# A minibinder against an archaeal NUDIX protein

The surface we are looking at is a stretch of β-strands, largely hydrophobic, with helices at its borders and an aspartate among the nonpolar side chains. It belongs to a NUDIX domain-containing protein from a Candidatus Aenigmatarchaeota archaeon, and a helical minibinder of 79 residues was modelled across it.

The target sequence: MQKIFVAFHSIIEKDGKILVLKRSSKDPFSADCWDLPGGVMNFGEEVVAALKREVKEECGLEIETLSPMDVSTRIDNEEQYVAVTFICEYKSGTVKLSKDHSEFKWVDAKKVPDLEDLNWVLEKAIYPYIEFTSI

The starting binder: GSSEFAERFREAIEEVKETGDPELFKEFVEDFAKTGSREDAKAVNEVFEEALNDPRDILLLGRDLIQEVGRAVLRILRN

Predicted complex (target, then binder):
């Protein structure tokens, strides 16, 4: 049976930098890859609520959405993963990682391509983000 | 808020859904990017977020149209 999974990810801006999280070494799919905060939407959940819930769960932050900015699709066999990336503003909180991530960085977006091992969502979203935000 | 740009965006989305023709959508983006206010951008973004609640609408609009509106919203909000 074909399945579609929808996920929402956040480029969280704070003081001219964006937040990236390093996936746990025990992650079955993308261990030790740099990623954006985000996750799969629960059935019946509204987009903005899902995004805020995932950010709070994964890194302990409160955010406000500014705009969607990218959609990327990955198809593996009978599964389609649709990832929507939002640009968001940091509002409050100190980063407190869940067990799903081992590290975090507030990083200049233009330096993100220099990081080793980007998860596919971050890899696809970072280039349009840099272009949209070029001065 | 009650924005004419937000109403035009909603109509443009419906036209893409009904016919697959993005012409009204691209006309909306061009006008919005040139003359939209910050209040317009916030209202347009609310419609945008509402539309993205349906995965079928995400797929139908596709990356290019979503990026066009997102770029316009961001430029207006950052002026």
């Amino acid at each position: 049976m074909q399945k579609i999974f929808v996920a929402f990810h956040s480029i969280i801006e704070k003081d001219g930098k964006i937040l990236v999280l390093k996936r746990s070494s025990k992650d079955p799919f993308s261990a030790d890859c740099w990623d954006l905060p985000g996750g799969v939407m629960n059935f019946g959940e509204e987009v903005v609520a899902a995004l805020k819930r995932e950010v709070k769960e994964e890194c302990g932050l409160e955010i406000e959405t500014l705009s969607p900015m990218d959609v990327s699709t990955r198809i593996d066999n009978e599964e389609q993963y649709v990832a929507v990336t939002f640009i968001c503003e940091y509002k409050s909180g100190t980063v407190k990682l869940s067990k799903d991530h081992s590290e975090f960085k507030w990083v200049d977006a233009k330096k993100v391509p220099d990081l080793e091992d980007l998860n596919w969502v971050l890899e696809k979203a970072i280039y349009p983000y840099i272009e949209f935000t070029s001065i | 808020g009650s924005s004419e740009f937000a109403e035009r965006f909603r109509e443009a989305i419906e036209e893409v859904k009904e016919t697959g023709d993005p012409e009204l959508f691209k006309e909306f983006v061009e006008d919005f990017a040139k003359t939209g206010s910050r209040e317009d951008a916030k209202a347009v973004n609310e419609v945008f977020e509402e539309a993205l609640n349906d995965p079928r609408d995400i797929l139908l609009l596709g990356r290019d149209l979503i990026q066009e509106v997102g770029r316009a919203v961001l430029r207006i909000l950052r002026n």

Every structure here was computed, and every effect on binding was judged from those models, not measured. At the start, the binder's helix 3 lay against the target's P68 and F86, helix 4 covered V6, V71, V82 and V84, and helix 5 reached D70, I87 and F132. At each step, a script mutated the best design so far.

## Around the target's P68 and D70

Our first step was F48Y+Q67E, and this variant was predicted to perform far worse against the target than the start. The binder's Y48 met the target's P68, as phenylalanine had. Its Q67, however, had hydrogen-bonded to the target's D70 and rested against F132, whereas E67 only grazed M69. An acid is probably a poor partner for an aspartate, though the tyrosine may share the blame.

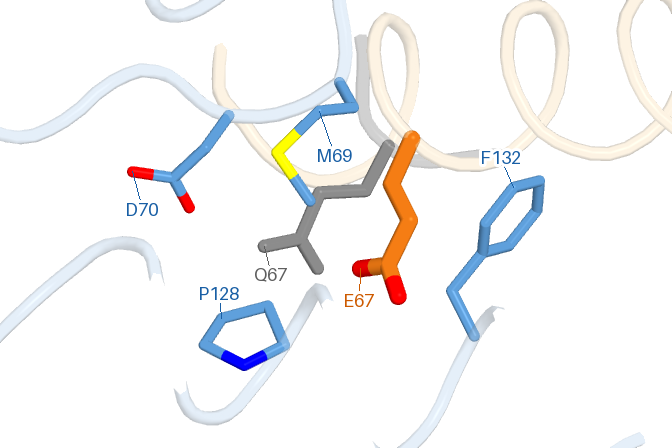
Q67E near the target's M69, D70, P128 and F132, with the old side chain in gray, the new one in orange and target residues in blue. The close-ups each come from a single predicted structure, whose polar contacts are dashed; the description keeps to bonds found in a majority of the models.

For Q67D alone, the computation gave much weaker binding. The binder's D67 put a negative charge beside the target's D70, and glutamine's contacts vanished. Trading a hydrogen-bond donor for a like charge plausibly explained the drop.

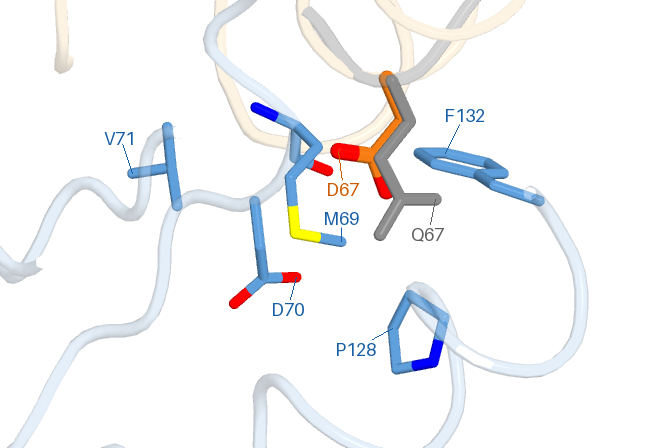
Q67D with the target's M69, D70, V71, P128 and F132.

The predicted outcome of N45W+R71E was a large loss. The binder's W45 lay against the target's P68 and F86 but gave up asparagine's hydrogen bond to the L66 backbone, while E71 still touched the target's F132. Either the bulky ring or the reversed charge could have been responsible.

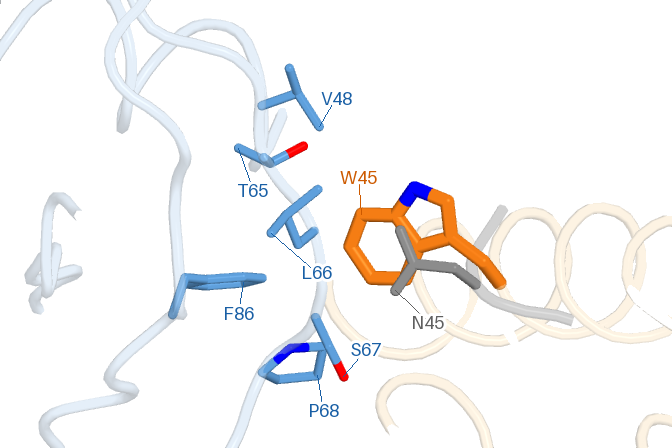
N45W with the target's V48, T65, L66, S67, P68 and F86.

Against the target, Q67M+V73Y did far worse in the model than the start. The binder's Y73 kept valine's contact with the target's S67 and added a hydrogen bond to the L66 backbone. M67 merely brushed its neighbours, without bonding to the target's D70. That missing bond was a suspect, but so was tyrosine's size.

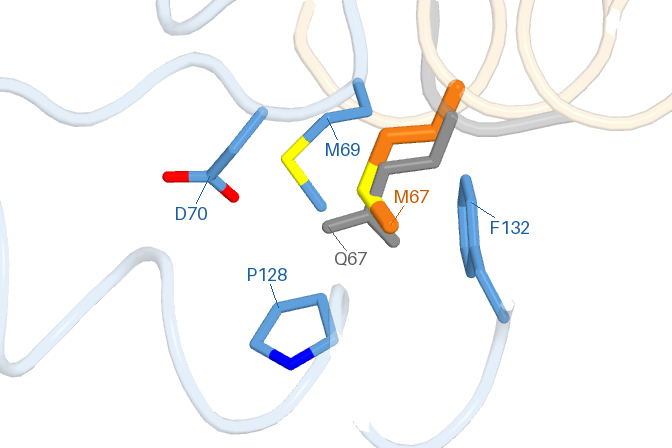
Q67M with the target's M69, D70, P128 and F132.

## The hydrophobic strands and their rim

With L52F+R71A, computed binding was essentially unaltered, so we still had the starting design. The binder's F52 retained leucine's contacts with the target's P68 and F86 and also reached V84, while A71 stayed against F132. This nonpolar patch apparently had room for a phenyl ring, although the two mutations could have offset each other.

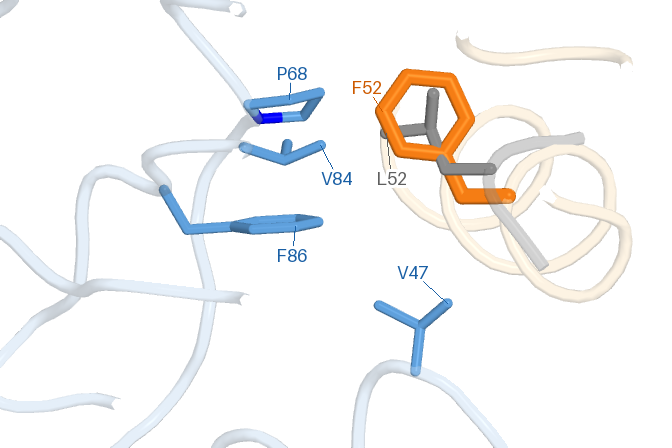
L52F with the target's V47, P68, V84 and F86.

R63Y+Q67N brought a large predicted loss of engagement. The binder's R63 had formed a salt bridge with the target's D70 and a hydrogen bond to the K124 backbone; Y63 instead lay over V71, T73 and V82. The shorter N67 bonded to the target's V71 backbone and no longer reached F132. The new contacts seemingly did not replace the old, but neither mutation could be singled out.

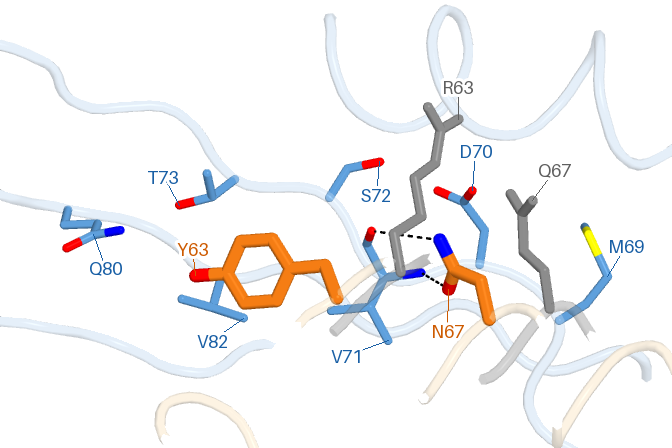
R63Y+Q67N with the target's M69, D70, V71, S72, T73, Q80 and V82.

The E49K variant was predicted to perform on par with the start and was not kept. Like glutamate, the binder's lysine touched the target's V48 and hydrogen-bonded to T65, though it left F86. A threonine hydroxyl can donate or accept, which may be why either charge served.

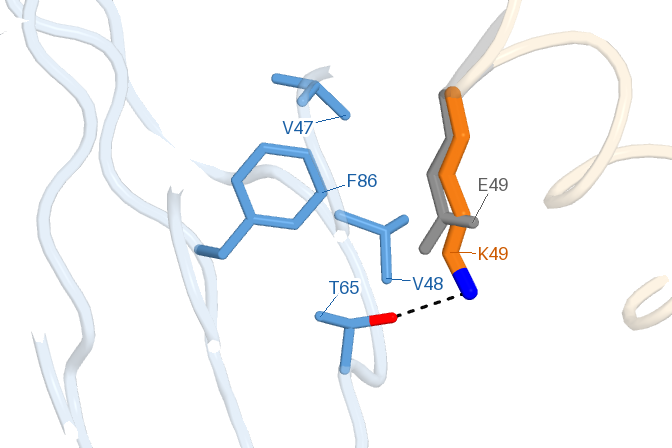
E49K with the target's V47, V48, T65 and F86.

## Along the target's L66 and S67

For V69I+L74M, the computation gave tighter binding, and this became the best design so far. The binder's V69 had made no consistent contact, and I69 only skimmed the target's S67. M74 kept leucine's contact with the target's I87 but not with S67. Elsewhere, the binder's I66 gained the target's P68, and N45 engaged T65 and L66. The helices may have settled more snugly, though we cannot credit either mutation alone.

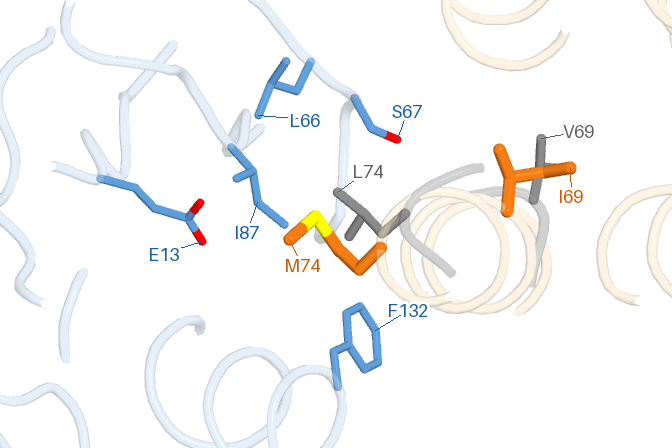
V69I+L74M with the target's E13, L66, S67, I87 and F132.

The modelled outcome of E49R+Q67N was a loss. The binder's R49 still touched the target's V48 but dropped the T65 hydrogen bond and the F86 contact. N67 retained the target's D70 and F132 and bonded to the M69 backbone, but lost the P128 contact that glutamine now made. So a bond to D70 did not by itself guarantee a good result.

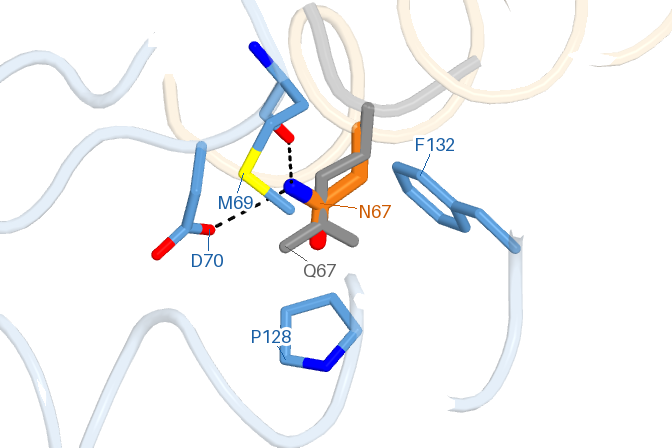
Q67N with the target's M69, D70, P128 and F132.

F48L was predicted to perform better than the best design so far, and was carried forward. The binder's leucine met the target's P68 just as phenylalanine had, while M74 picked up the target's L66 and S67. Perhaps the smaller side chain let neighbouring parts of the binder sit closer.

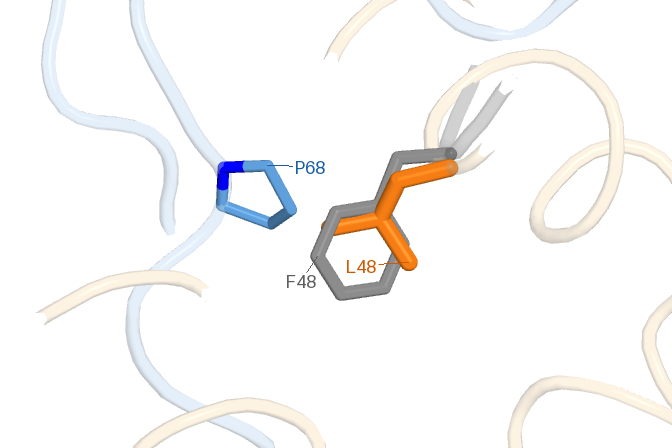
F48L with the target's P68.

## Polar side chains in and around the interface

Computed binding was about the same with R56A, which was not adopted. Neither arginine nor alanine at this spot in the binder's helix 4 made lasting contact with the target, so there was presumably little to lose.

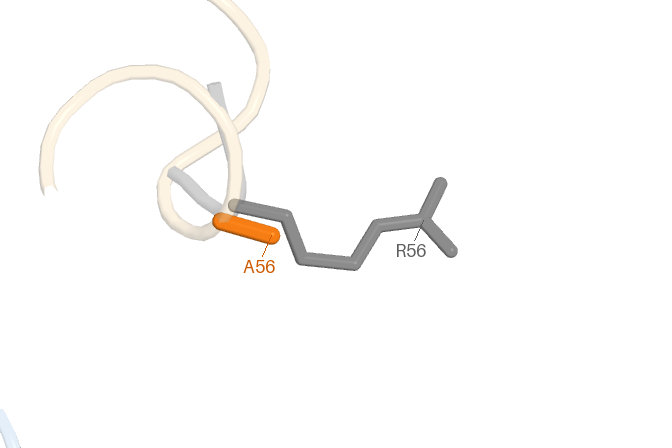
R56A, with no target residue close enough to be drawn.

R63K likewise made no real difference to predicted engagement, and arginine stayed. The binder's K63 only brushed the target's D70 and V71, without the salt bridge or the bond to the K124 backbone. Those attractive-looking interactions were apparently dispensable, at least when a long, positive side chain remained.

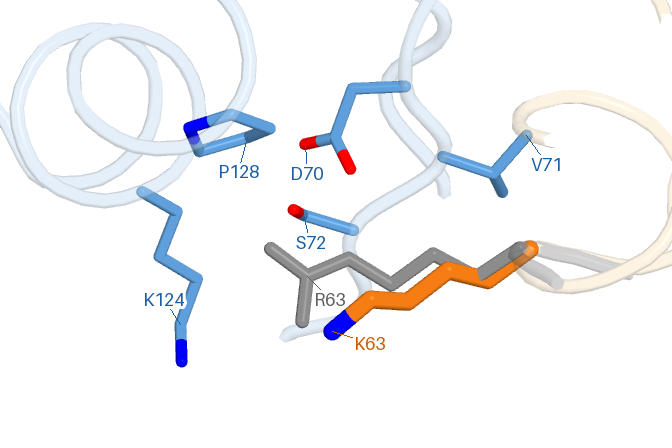
R63K with the target's D70, V71, S72, K124 and P128.

In the model, N45T performed on par with the best design so far and was set aside. The binder's threonine made the same hydrogen bond to the target's L66 backbone as asparagine, suggesting that another small polar side chain could do this job.

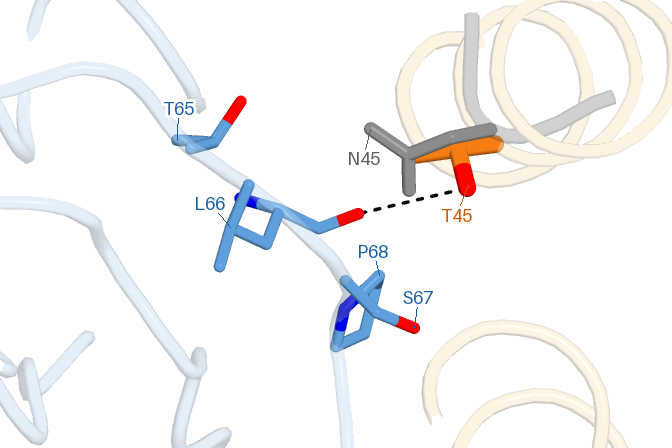
N45T with the target's T65, L66, S67 and P68.

## The patch from the target's V6 to F86

For F9A+P55I, the computation gave tighter binding, and both mutations were kept. The binder's position 9, in helix 1, had no persistent target contact before or after. In helix 4, I55 touched the target's V6, as proline had. Isoleucine suits a nonpolar neighbour and frees the backbone from proline's ring, but the contacts did not clearly explain the gain or say which mutation produced it.

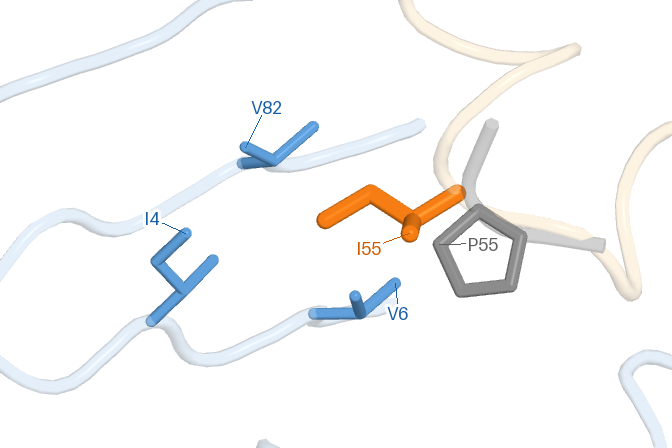
P55I with the target's I4, V6 and V82.

The predicted outcome of L52E+L59M was a large loss. The binder's E52 lay against the target's V47, P68 and F86, putting a charge where leucine had been, which probably cost it favourable contact with water. M59 also had only a faint hold on the target's V82, which leucine had covered.

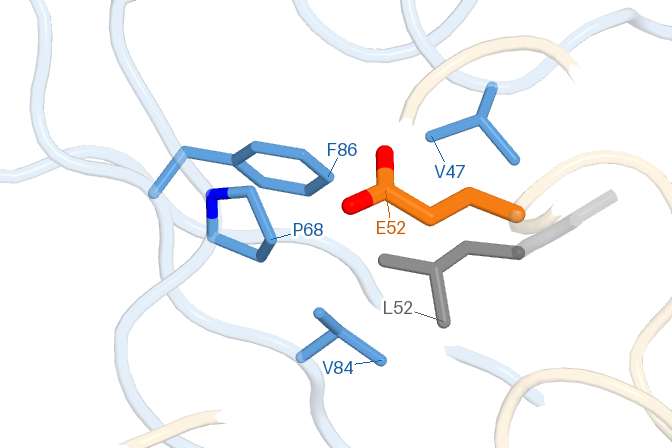
L52E with the target's V47, P68, V84 and F86.

L52Y was predicted to perform far worse than the best design so far. The binder's tyrosine still met the target's P68 and F86, but L48 lost P68. Since phenylalanine had been tolerated, albeit in an earlier design and alongside R71A, the hydroxyl was the likely problem, adding length and polarity in a greasy spot.

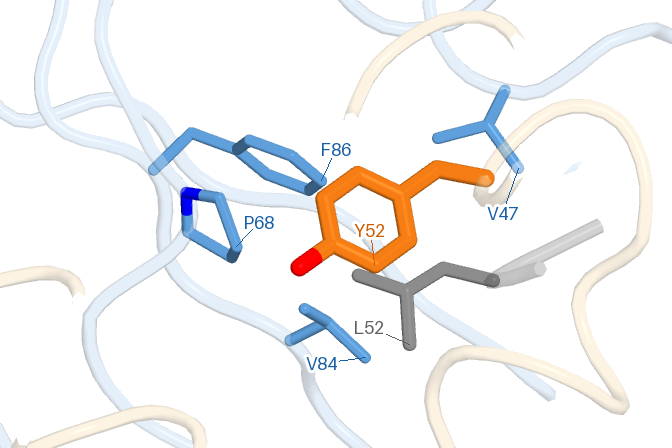
L52Y with the target's V47, P68, V84 and F86.

## What this surface asks of a binder

The best design overall carried F9A+F48L+P55I+V69I+L74M. It was predicted to bind far better than the start, with a confidently modelled interface.

Its sequence: GSSEFAERAREAIEEVKETGDPELFKEFVEDFAKTGSREDAKAVNEVLEEALNDIRDILLLGRDLIQEIGRAVMRILRN

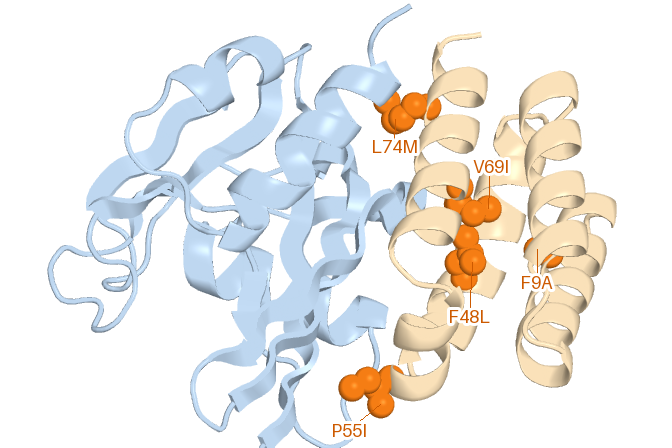
The final complex, with the target in pale blue, the binder in pale orange and side chains that differ from the start as orange spheres.

The predictions favored a nonpolar centre: the binder's L48 and L52 over the target's P68, with L52 also reaching F86. Leucine beat phenylalanine at 48, while tyrosine at 52, and probably glutamate, were things to avoid. Around them, the binder's I55, I58, L59, I66 and M74 covered the target's V6, V84, V82, V71 and I87, respectively, although their individual contributions were never isolated.

At binder position 67, the models favored glutamine, a neutral donor long enough to bond with the target's D70 while touching P128 and F132. Every variant that replaced it fared worse, though only aspartate was tested alone, and acids there looked especially unwise. The binder's other polar positions were more forgiving, accepting asparagine or threonine at 45, glutamate or lysine at 49, and arginine or lysine at 63. In all, the predictions favored moderately sized hydrophobic side chains over the strands, with a glutamine facing the target's aspartate.